The target is competence protein ComFB from Bacillales, and the part of it to be bound poses a mixed chemical problem. Helices present a greasy, partly aromatic surface, which rewards a binder that buries oily side chains. Around that surface stand acids and bases, which punish a binder that puts the wrong charge beside them. The binder is a nanobody, a single antibody domain that reaches its target mostly through three loops, CDR1, CDR2 and CDR3. Everything below is computed, not measured: both the structures and the verdicts on binding come from modelled complexes and how good their interfaces look.

Target sequence: MEREYTNVMEEIVVTWVQVLMSGMEYQTFCSCGKCKNDIITLSLNNLPNYYVTTEEGRKRIFGNLNTEENRKWINKRIINAIHVVGQYPKH

Starting nanobody: EVQLQESGGGLVQAGGSLRLSCAASGSTLSNLNMGWYRQAPGKQREVVAVIIDESFKEYVDSVKGRFTISRDNAKNTVYLQMNSLKPEDTAVYYCNVLYGGRLNTPEWGKGTLVTVSS

A model of the two together, with the target as the first chain:
């Protein structure tokens, strides 16, 4: 990591927003940089933060969050953000 | 400043395999979140695979089970192994740093063309 600290939830959200917006389900929604940032921001404001200062801590938190159950509720928040921004883009 | 160079594309028949390489110069990739992207004619550039580390990789549904992203830190290179290729995989493939609204991302490279014939 280049930083002294990292928010693991941010890394997950950035990754999953880009993957989800590239899928077939959301191809009709705007995927410009502004809309992606709005989706990421809205998602992060509705999800808990997980700041870590070590690579060991980062890997532990990734492992805890990357379970089937946690993926479901995190993705649910992201999908809600995609629909909110997609209905009223501010670009 | 980081310069990225994609290679390994070509013409291949459906069902075939290719391995793409993304070599960096000017800085190391080892601590960066990296992605492979593709752009088919007339379409937007889309993410295909992301690697954060060896235990956290993500793929779009259309390539899961067929494509594998990996990293070789000693060679400062990220790879995309593409198996069971389909005509819809035809595109120019690019690598870049995964962007989440942060500044200082590298410029896009020229990409490497993958053509899958039926």
């Amino acid at each position: 990591m280049e930083r002294e600290y990292t928010n693991v939830m941010e890394e997950i959200v950035v990754t999953w927003v880009q993957v989800l917006m590239s899928g077939m389900e959301y191809q009709t929604f705007c995927s410009c940089g502004k809309c992606k940032n709005d989706i990421i921001t809205l998602s992060l404001n509705n999800l808990p933060n997980y700041y870590v200062t070590t690579e060991e801590g980062r890997k532990r938190i990734f492992g805890n969050l990357n379970t089937e159950e946690n993926r479901k509720w995190i993705n649910k928040r992201i999908i809600n953000a995609i629909h909110v921004v997609g209905q009223y883009p501010k670009h | 400043e980081v310069q990225l160079q994609e290679s390994g594309g070509g013409l291949v028949q459906a069902g075939g395999s290719l391995r793409l390489s993304c070599a960096a110069s000017g800085s190391t990739l080892s601590n960066l979140n990296m992605g492979w992207y593709r752009q088919a004619p007339g379409k937007q550039r889309e993410v295909v695979a992301v690697i954060i580390d060896e235990s956290f990789k993500e793929y779009v549904d259309s390539v899961k089970g067929r494509f594998t992203i990996s990293r070789d830190n000693a060679k400062n290179t990220v790879y995309l192994q593409m198996n069971s290729l389909k005509p819809e995989d035809t595109a120019v493939y690019y690598c870049n740093v995964l962007y989440g609204g942060r500044l200082n991302t590298p410029e896009w490279g020229k990409g490497t063309l993958v053509t899958v014939s039926s």

Residues are numbered sequentially along each chain. On the target, Ile12, Thr15, Trp16, Val19 and Phe62 supply much of the greasy surface, while Glu11, Glu55, Arg58, Lys59 and Arg71 supply charge. In the starting model, the binder's CDR2 does most of the work: Val50 lies against Thr15, Ile52 against Phe62, and Phe56 against Trp16 and Phe62, while Glu58 forms a salt bridge with Arg71. This design is the first incumbent, and each mutant is compared with the incumbent of its moment.

The first mutant is Asn33Asp + Asp53Asn + Phe56Leu. In the binder's CDR1, Asn33 hydrogen-bonds to target Glu11. In CDR2, Asp53 has no steady partner, and Phe56 covers Trp16 and Phe62. The combination is predicted to bind worse, so the incumbent stays. The model doesn't settle on a reliable arrangement, so new contacts can't be read. One plausible contributor is charge, since Asp33 would set an acid near the target's Glu11.

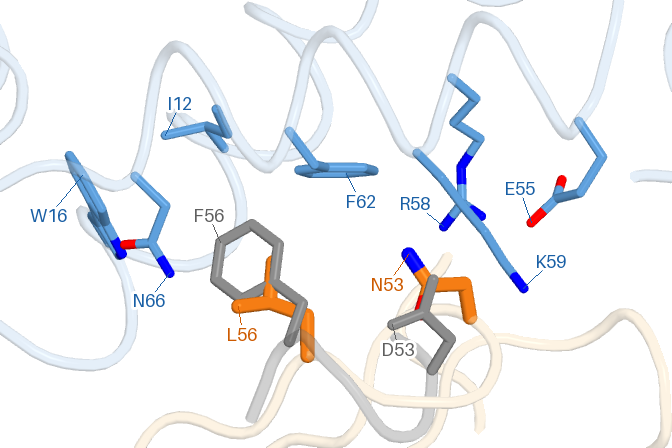
Close-up of Phe56Leu and Asp53Asn, with the variant laid onto the earlier design's pose; old side chains are gray, new ones orange, and target residues Trp16, Phe62, Glu55 and Lys59, among others, blue. Dashes in these pictures mark polar contacts in a single prediction; the discussion ignores those that don't recur across predictions.

Next comes Asn33Ile + Ile52Leu + Glu58Leu. Asn33 still bonds to Glu11, Ile52 rests on Phe62, and Glu58 touches Trp16 while pairing with Arg71. Computed binding goes up, and the mutant becomes the incumbent. Ile33 and Leu52 now both lie against Phe62, and Leu58 covers Trp16 and Val19. Binder Asn31 gains a backbone hydrogen bond to Arg58, though Phe56 loses its contact with Trp16. The likely reason is that added greasy contact outweighs the lost polar ones, but the three edits can't be separated.

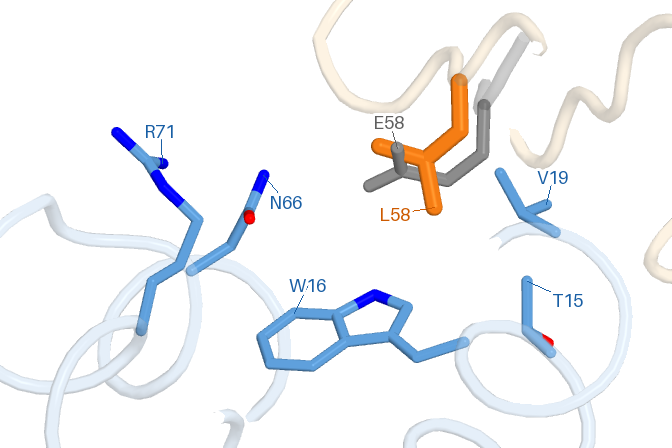
Close-up of Glu58Leu, with target residues Thr15, Trp16, Val19, Asn66 and Arg71.

Thr105Pro is a single edit in CDR3, at a residue with no steady contact to the target. Computed binding is essentially unchanged, and the incumbent stays. Pro105 doesn't reach the target either, which fits the flat result.

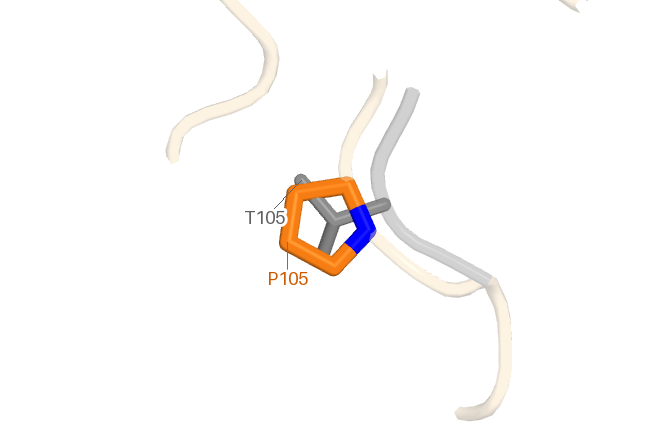
Close-up of Thr105Pro, with no target residue close enough to be drawn.

The following mutant is Asn31Thr + Met34Val + Lys57Thr. Asn31, in CDR1, lies against Glu55 and makes its backbone bond to Arg58; Met34 in CDR1 and Lys57 in CDR2 have no steady target contact. The set is predicted to strengthen binding greatly, and it becomes the incumbent. The whole pose shifts. Thr31 keeps Glu55, Thr57 makes a backbone hydrogen bond to Arg71, and Leu52 now also reaches Ile12 and Thr15. Some contacts go, including Ile33 against Phe62 and Leu98 against Thr15. The better seating of Leu52 probably matters, but no single edit can claim the gain.

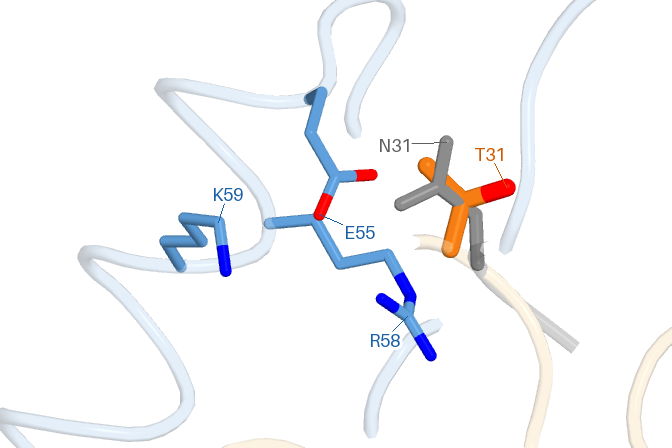
Close-up of Asn31Thr, with target residues Glu55, Arg58 and Lys59.

Thr105Pro is now tried again, on the new incumbent. Thr105 still touches nothing on the target. This time the edit is computed to be favorable, and it is carried forward. Pro105 makes no steady contact, so the contacts don't explain the gain. Proline can stiffen a loop, which may help here, but that is only a possibility.

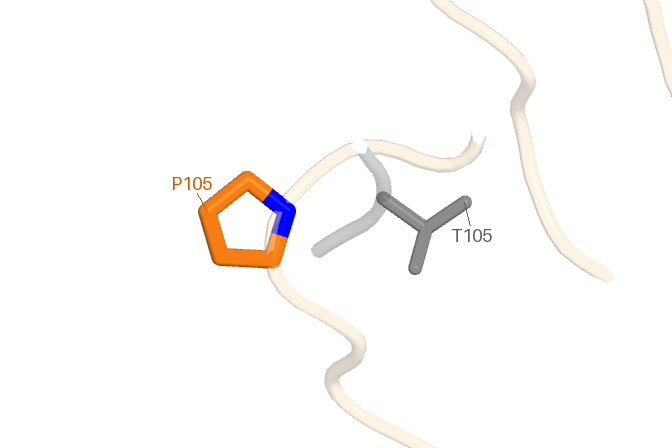
Close-up of Thr105Pro on the new incumbent, with no target residue close enough to be drawn.

Ile33Val + Asp53Tyr + Arg102Lys touches three places. Ile33 now rests on Glu11. Asp53 forms a salt bridge with Lys59 and lies against Phe62, although it also sits near the like-charged Glu55. Arg102, in CDR3, lies along Val14. The mutant is predicted to bind worse, and the incumbent stays. Val33 moves to Thr15, and Lys102 loses its contact. Tyr53 hydrogen-bonds to Glu55 and covers Arg58, Lys59 and Phe62, yet the pose shifts and Ser55 loses its bond to the backbone of Gly63. Perhaps tyrosine's new contacts don't repay the lost charge pair with Lys59.

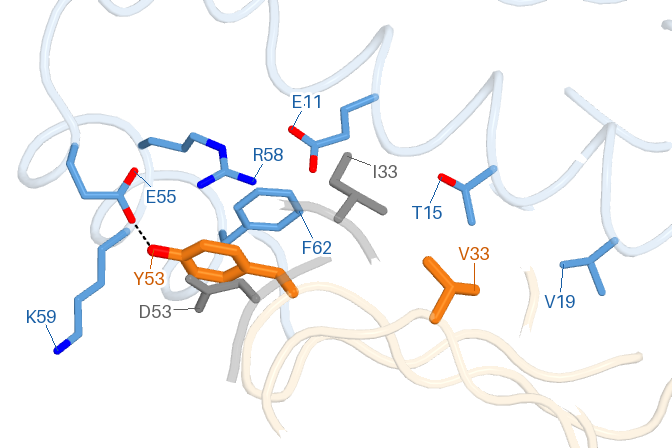
Close-up of Asp53Tyr and Ile33Val, with target residues including Glu11, Thr15, Glu55, Lys59 and Phe62.

In Ile33Asn + Leu52Tyr + Thr57Leu, the old Ile33 rests on Glu11. Leu52 fills a space between Ile12, Thr15 and Phe62 and makes a backbone hydrogen bond to Arg58, and Thr57 makes one to Arg71. Computed binding goes down sharply, so the incumbent stays. Asn33 bonds to Arg58, and Tyr52 bonds to the backbone of Ile12 while touching Ile12 and Phe62. Leu57 contacts nothing steadily, and the salt bridges from Asp53 and Glu54 to Lys59 disappear. A likely reason is that the larger, more polar Tyr52 doesn't fit where leucine did.

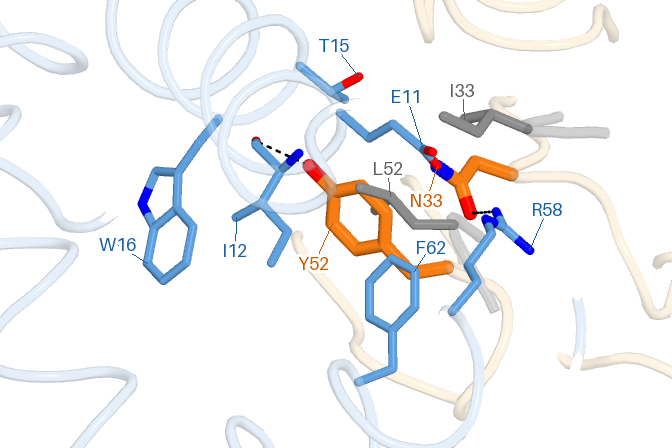
Close-up of Leu52Tyr and Ile33Asn, with target residues including Glu11, Ile12, Thr15, Arg58 and Phe62.

Leu58Ile + Tyr99Arg + Gly100Ser pairs a CDR2 edit with two in CDR3. Leu58 covers Thr15 and Trp16, Tyr99 has no steady contact, and Gly100 only grazes Glu11 and Val14. Computed binding hardly moves, and the incumbent stays. Ile58 rests on Trp16 and Val19, while Arg99 and Ser100 find no steady partner. Isoleucine is about as greasy as leucine, which would explain the even result.

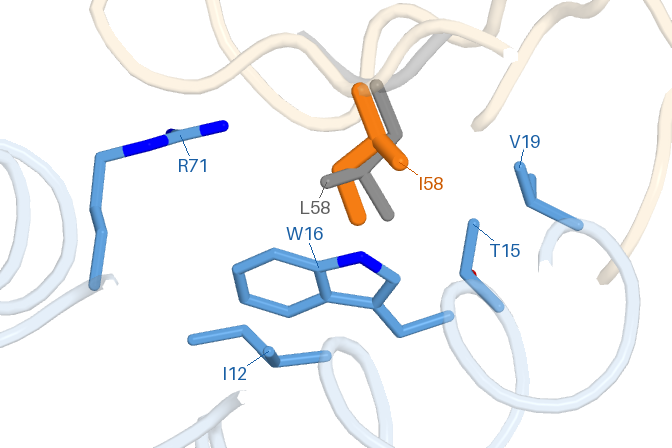
Close-up of Leu58Ile, with target residues Ile12, Thr15, Trp16, Val19 and Arg71.

Ile33Leu + Ser55Gln + Phe56Asp alters CDR1 and the tip of CDR2. Ile33 lies on Glu11. Ser55 bonds through its side chain to the backbone of Gly63, and through its own backbone to Asn66. Phe56 is now the broadest contact, spanning Ile12, Trp16, Phe62, Leu65, Asn66 and Arg71. The mutant is predicted to weaken binding severely, and the incumbent stays. No dependable pose emerges to show new contacts. The loss of a large aromatic ring to a small acid is a probable cause, though the other edits may add to it.

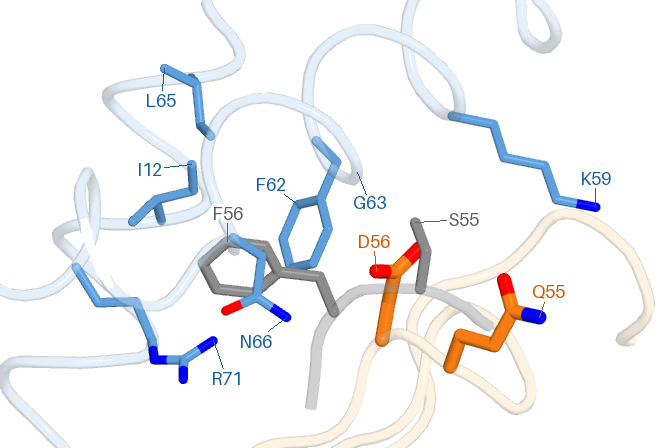
Close-up of Phe56Asp and Ser55Gln, with target residues including Ile12, Phe62, Gly63, Leu65 and Arg71.

The next mutant is Ile33Pro + Asp53Ser + Asn104Pro. Ile33 touches Glu11, Asp53 pairs with Lys59 and lies on Phe62, and Asn104 in CDR3 contacts nothing steadily. The set is computed to be highly unfavorable, leaving the incumbent in place. Pro33 keeps only a trace of Glu11, Ser53 keeps Phe62 but not the salt bridge, and Pro104 remains idle. Ser55 loses Gly63, Phe56 loses Trp16, and Thr57 loses Arg71. Serine has no charge to offer Lys59, which may be part of the cost.

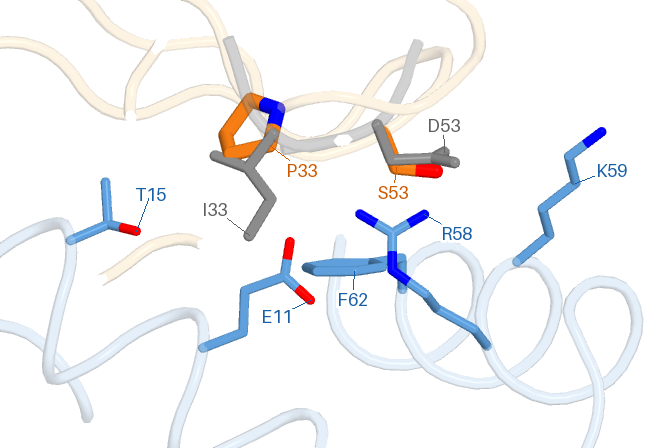
Close-up of Asp53Ser and Ile33Pro, with target residues Glu11, Thr15, Arg58, Lys59 and Phe62.

Phe56Ile stands alone, so it tests the aromatic ring directly, with all six of its target neighbors at stake. Computed binding falls a long way, and the incumbent stays. The model offers no trustworthy new contacts. Isoleucine is greasy too, so the inference is that this spot needs the size and flat ring of phenylalanine, not just oiliness.

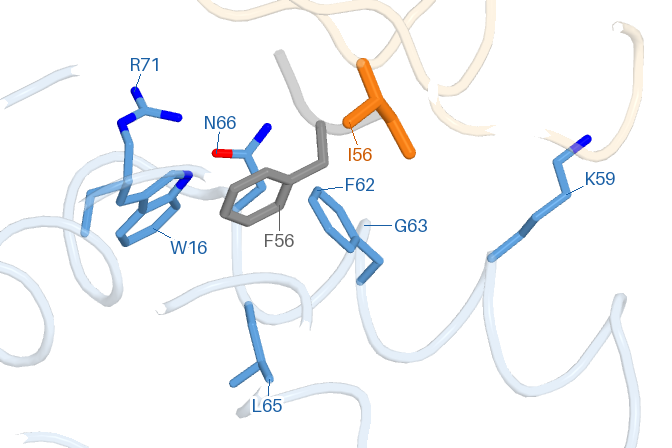
Close-up of Phe56Ile, with target residues including Trp16, Phe62, Leu65, Asn66 and Arg71.

Ile33Leu, another single edit, swaps one greasy side chain for its isomer next to Glu11. It is predicted to bind far worse, and the incumbent stays. The pose shifts: Leu33 makes only faint contact with Glu11, Thr15 and Arg58, while Leu52 loses Ile12, Thr15 and its backbone bond to Arg58. Leu98 regains Thr15, which isn't enough. Since the two side chains are equally oily, shape is the likely difference.

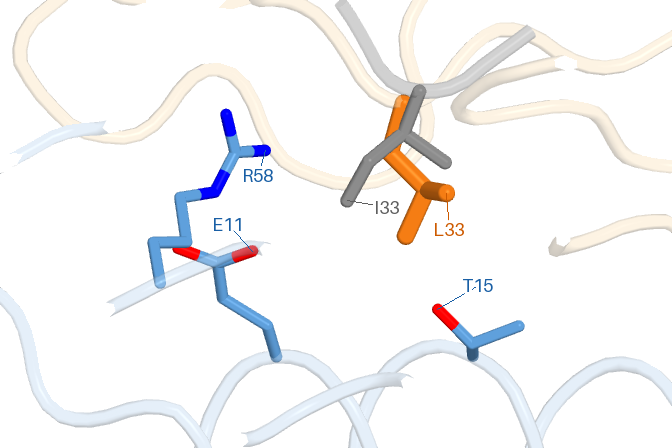
Close-up of Ile33Leu, with target residues Glu11, Thr15 and Arg58.

Leu58Pro + Gly100Arg + Gly101Asn comes next. Leu58 covers Thr15 and Trp16, and the two CDR3 glycines skim the helix around Glu11 and Val14. Binding is computed to be much weaker, so the incumbent stays. With no reliable pose, the damage can't be assigned. Larger side chains in place of two glycines may crowd the helix.

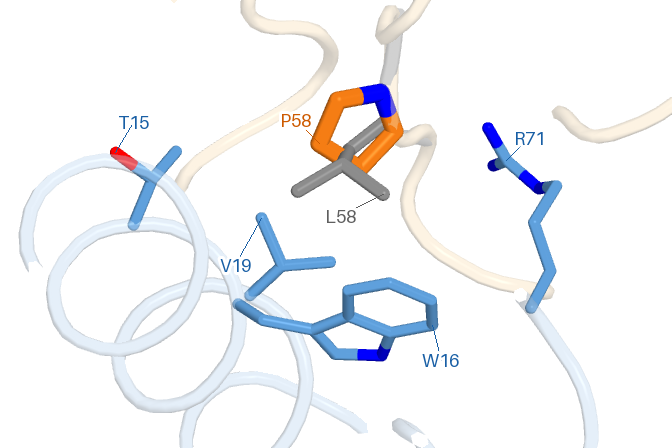
Close-up of Leu58Pro, with the variant laid onto the earlier design's pose and target residues Thr15, Trp16, Val19 and Arg71.

Ser30Gln + Tyr59His + Gly101Glu works at the edges. Ser30 has no steady contact, Tyr59 brushes Val19, and Gly101 passes close to Glu11, Val14, Thr15 and Gln18. The mutant is predicted to bind worse, and the incumbent stays. Gln30 comes loosely near Glu55 and Lys59, His59 loses Val19, and Glu101 ends up only near Asn37. An acid brought in where glycine ran beside Glu11 may be repelled.

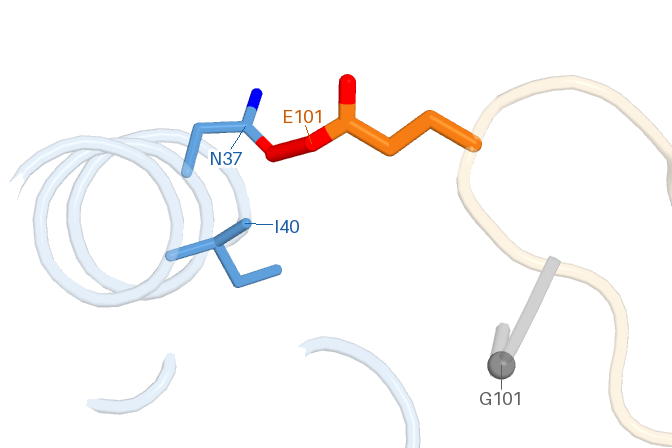
Close-up of Gly101Glu, with the old binder laid onto the new pose and target residues Asn37 and Ile40.

Leu52Phe is a lone edit at the residue held by Ile12, Thr15 and Phe62. It is computed to be unfavorable, and the incumbent stays. Phe52 still touches all three, but the backbone bond to Arg58 goes, as do Ser55's bond to Gly63 and Phe56's contact with Leu65. The extra bulk probably disturbs its neighbors.

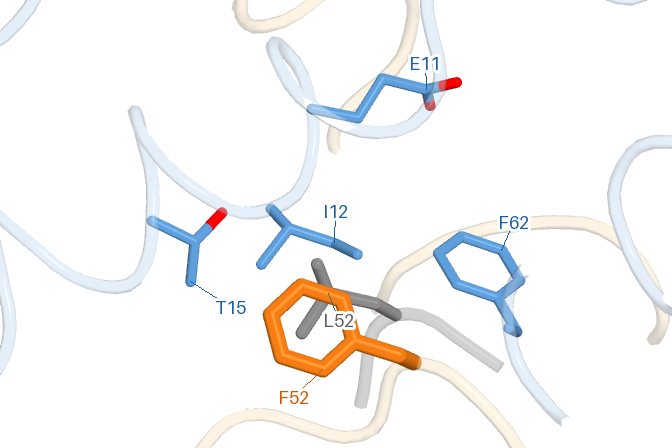
Close-up of Leu52Phe, with target residues Glu11, Ile12, Thr15 and Phe62.

Leu52Ile + Leu58Ala + Tyr59Arg changes both CDR2 leucines, with their contacts to Ile12, Thr15, Phe62 and Trp16, and Tyr59, which grazes Val19. Computed binding drops heavily, and the incumbent stays. No new contacts can be trusted. Alanine's small side chain would cover less of Trp16, one possible reason among three edits.

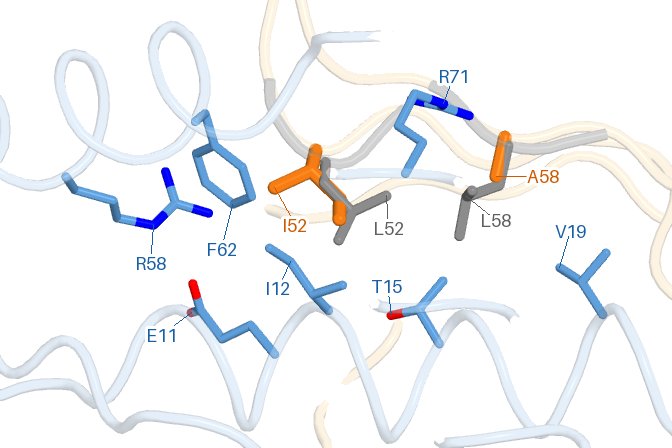
Close-up of Leu52Ile and Leu58Ala, with the variant laid onto the earlier design's pose and target residues including Ile12, Thr15, Val19 and Phe62.

In Thr31Arg + Leu52Glu + Gly100Asn, Thr31 lies against Glu55, Leu52 sits in its greasy space, and Gly100 grazes Glu11 and Val14. The mutant is predicted to bind far worse, and the incumbent stays. Again the pose is too uncertain to read. Putting a charged glutamate among Ile12 and Phe62 is a likely source of trouble, though not an isolated one.

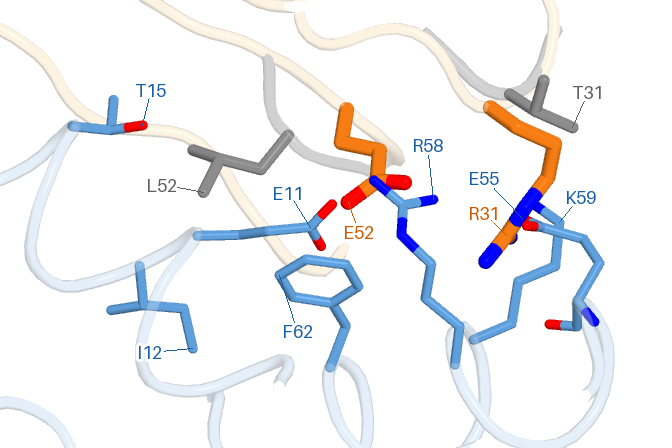
Close-up of Leu52Glu and Thr31Arg, with the variant laid onto the earlier design's pose and target residues including Ile12, Thr15, Glu55 and Phe62.

Thr31Val + Leu52Ala + Leu58Pro revisits the same surface, where Thr31 meets Glu55, Leu52 meets Ile12, Thr15 and Phe62, and Leu58 meets Thr15 and Trp16. Computed binding goes down by a large margin, and the incumbent stays. Val31 has only a loose hold on Glu55. Ala52 keeps Phe62 and the backbone bond to Arg58 but gives up Ile12 and Thr15, presumably because it is too short. Pro58 does touch Thr15, Trp16 and Val19, yet Ser55 loses Gly63 and Thr57 loses Arg71.

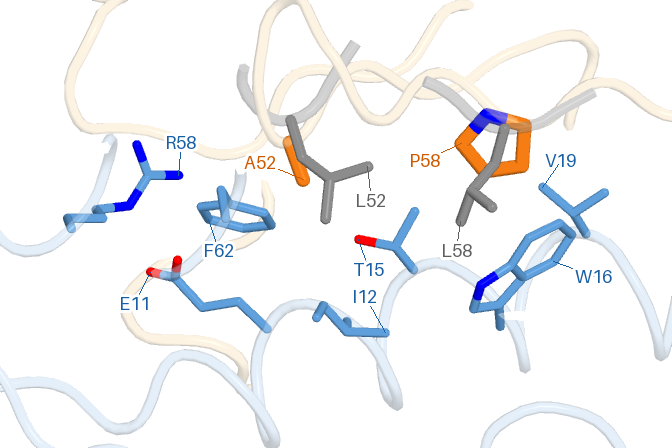
Close-up of Leu52Ala and Leu58Pro, with target residues including Ile12, Thr15, Trp16, Val19 and Phe62.

Ile33Gly + Gly100Gln + Gly101Trp empties one position and fills two. Ile33 rests on Glu11, and both glycines run close to the helix. The mutant is computed to be strongly unfavorable, so the incumbent stays. None of the three new residues finds a steady partner. The pose shifts, Val47 and Val50 move onto Trp16, and the bonds from Leu52 to Arg58 and from Ser55 to Gly63 are lost. Bulk in CDR3 probably pushes the binder out of place, while Gly33 offers no side chain to hold it.

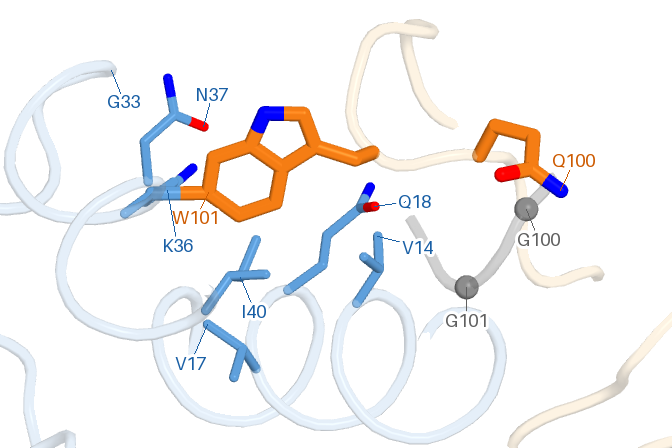
Close-up of Gly101Trp and Gly100Gln, with the old binder laid onto the new pose and target residues including Val14, Gln18, Asn37 and Ile40.

The overall best is therefore the incumbent that took up Thr105Pro on its second trial. It is predicted to bind far better than the starting design, and it carries seven edits: Asn31Thr, Asn33Ile, Met34Val, Ile52Leu, Lys57Thr, Glu58Leu and Thr105Pro.

Best design: EVQLQESGGGLVQAGGSLRLSCAASGSTLSTLIVGWYRQAPGKQREVVAVILDESFTLYVDSVKGRFTISRDNAKNTVYLQMNSLKPEDTAVYYCNVLYGGRLNPPEWGKGTLVTVSS

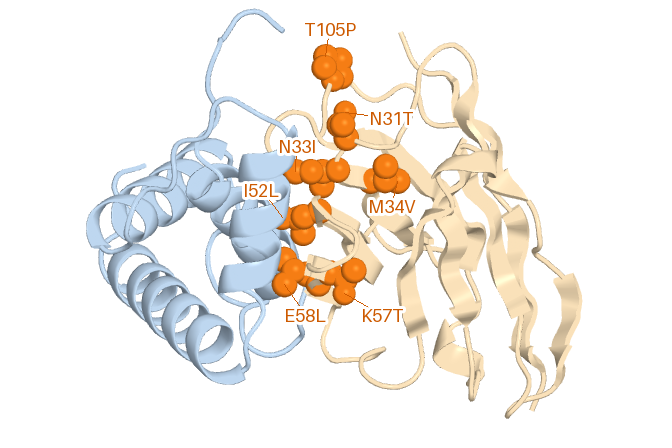
The whole final complex, with the target pale blue, the binder pale orange, and the side chains that differ from the start shown as orange spheres.

What this target wants, as far as the predictions show, is a well-shaped greasy CDR2 with polar contacts around it. Position 56 favors phenylalanine, which spans Trp16, Phe62 and Leu65; isoleucine alone is heavily penalized. Position 52 favors leucine against Ile12, Thr15 and Phe62. Phenylalanine alone is worse there, and mutants carrying tyrosine, isoleucine, alanine or glutamate also lose, though alongside other edits. Position 33 favors isoleucine, with leucine alone far worse; valine, asparagine, proline and glycine appear only in losing combinations. Position 58 suits a branched greasy side chain, leucine or probably isoleucine, over Thr15 and Trp16, while proline and alanine occur only in mutants that fare much worse.

Around this core, the predictions favor keeping Asp53 and Glu54 to pair with Lys59, Ser55 to bond with Gly63, and Thr57 with its backbone bond to Arg71. The evidence here is softer, because changes at 53, 55 and 57 always came with others, and Glu54 was never changed. Glycines at 100 and 101 look worth keeping where CDR3 skims the helix, although Gly100Ser was tolerated in one combination. The things to avoid are acids set among the greasy residues or near Glu11, bulk at position 101, and the assumption that one oily side chain can stand in for another. Thr105Pro adds a caution: the same edit can be neutral on one background and helpful on the next.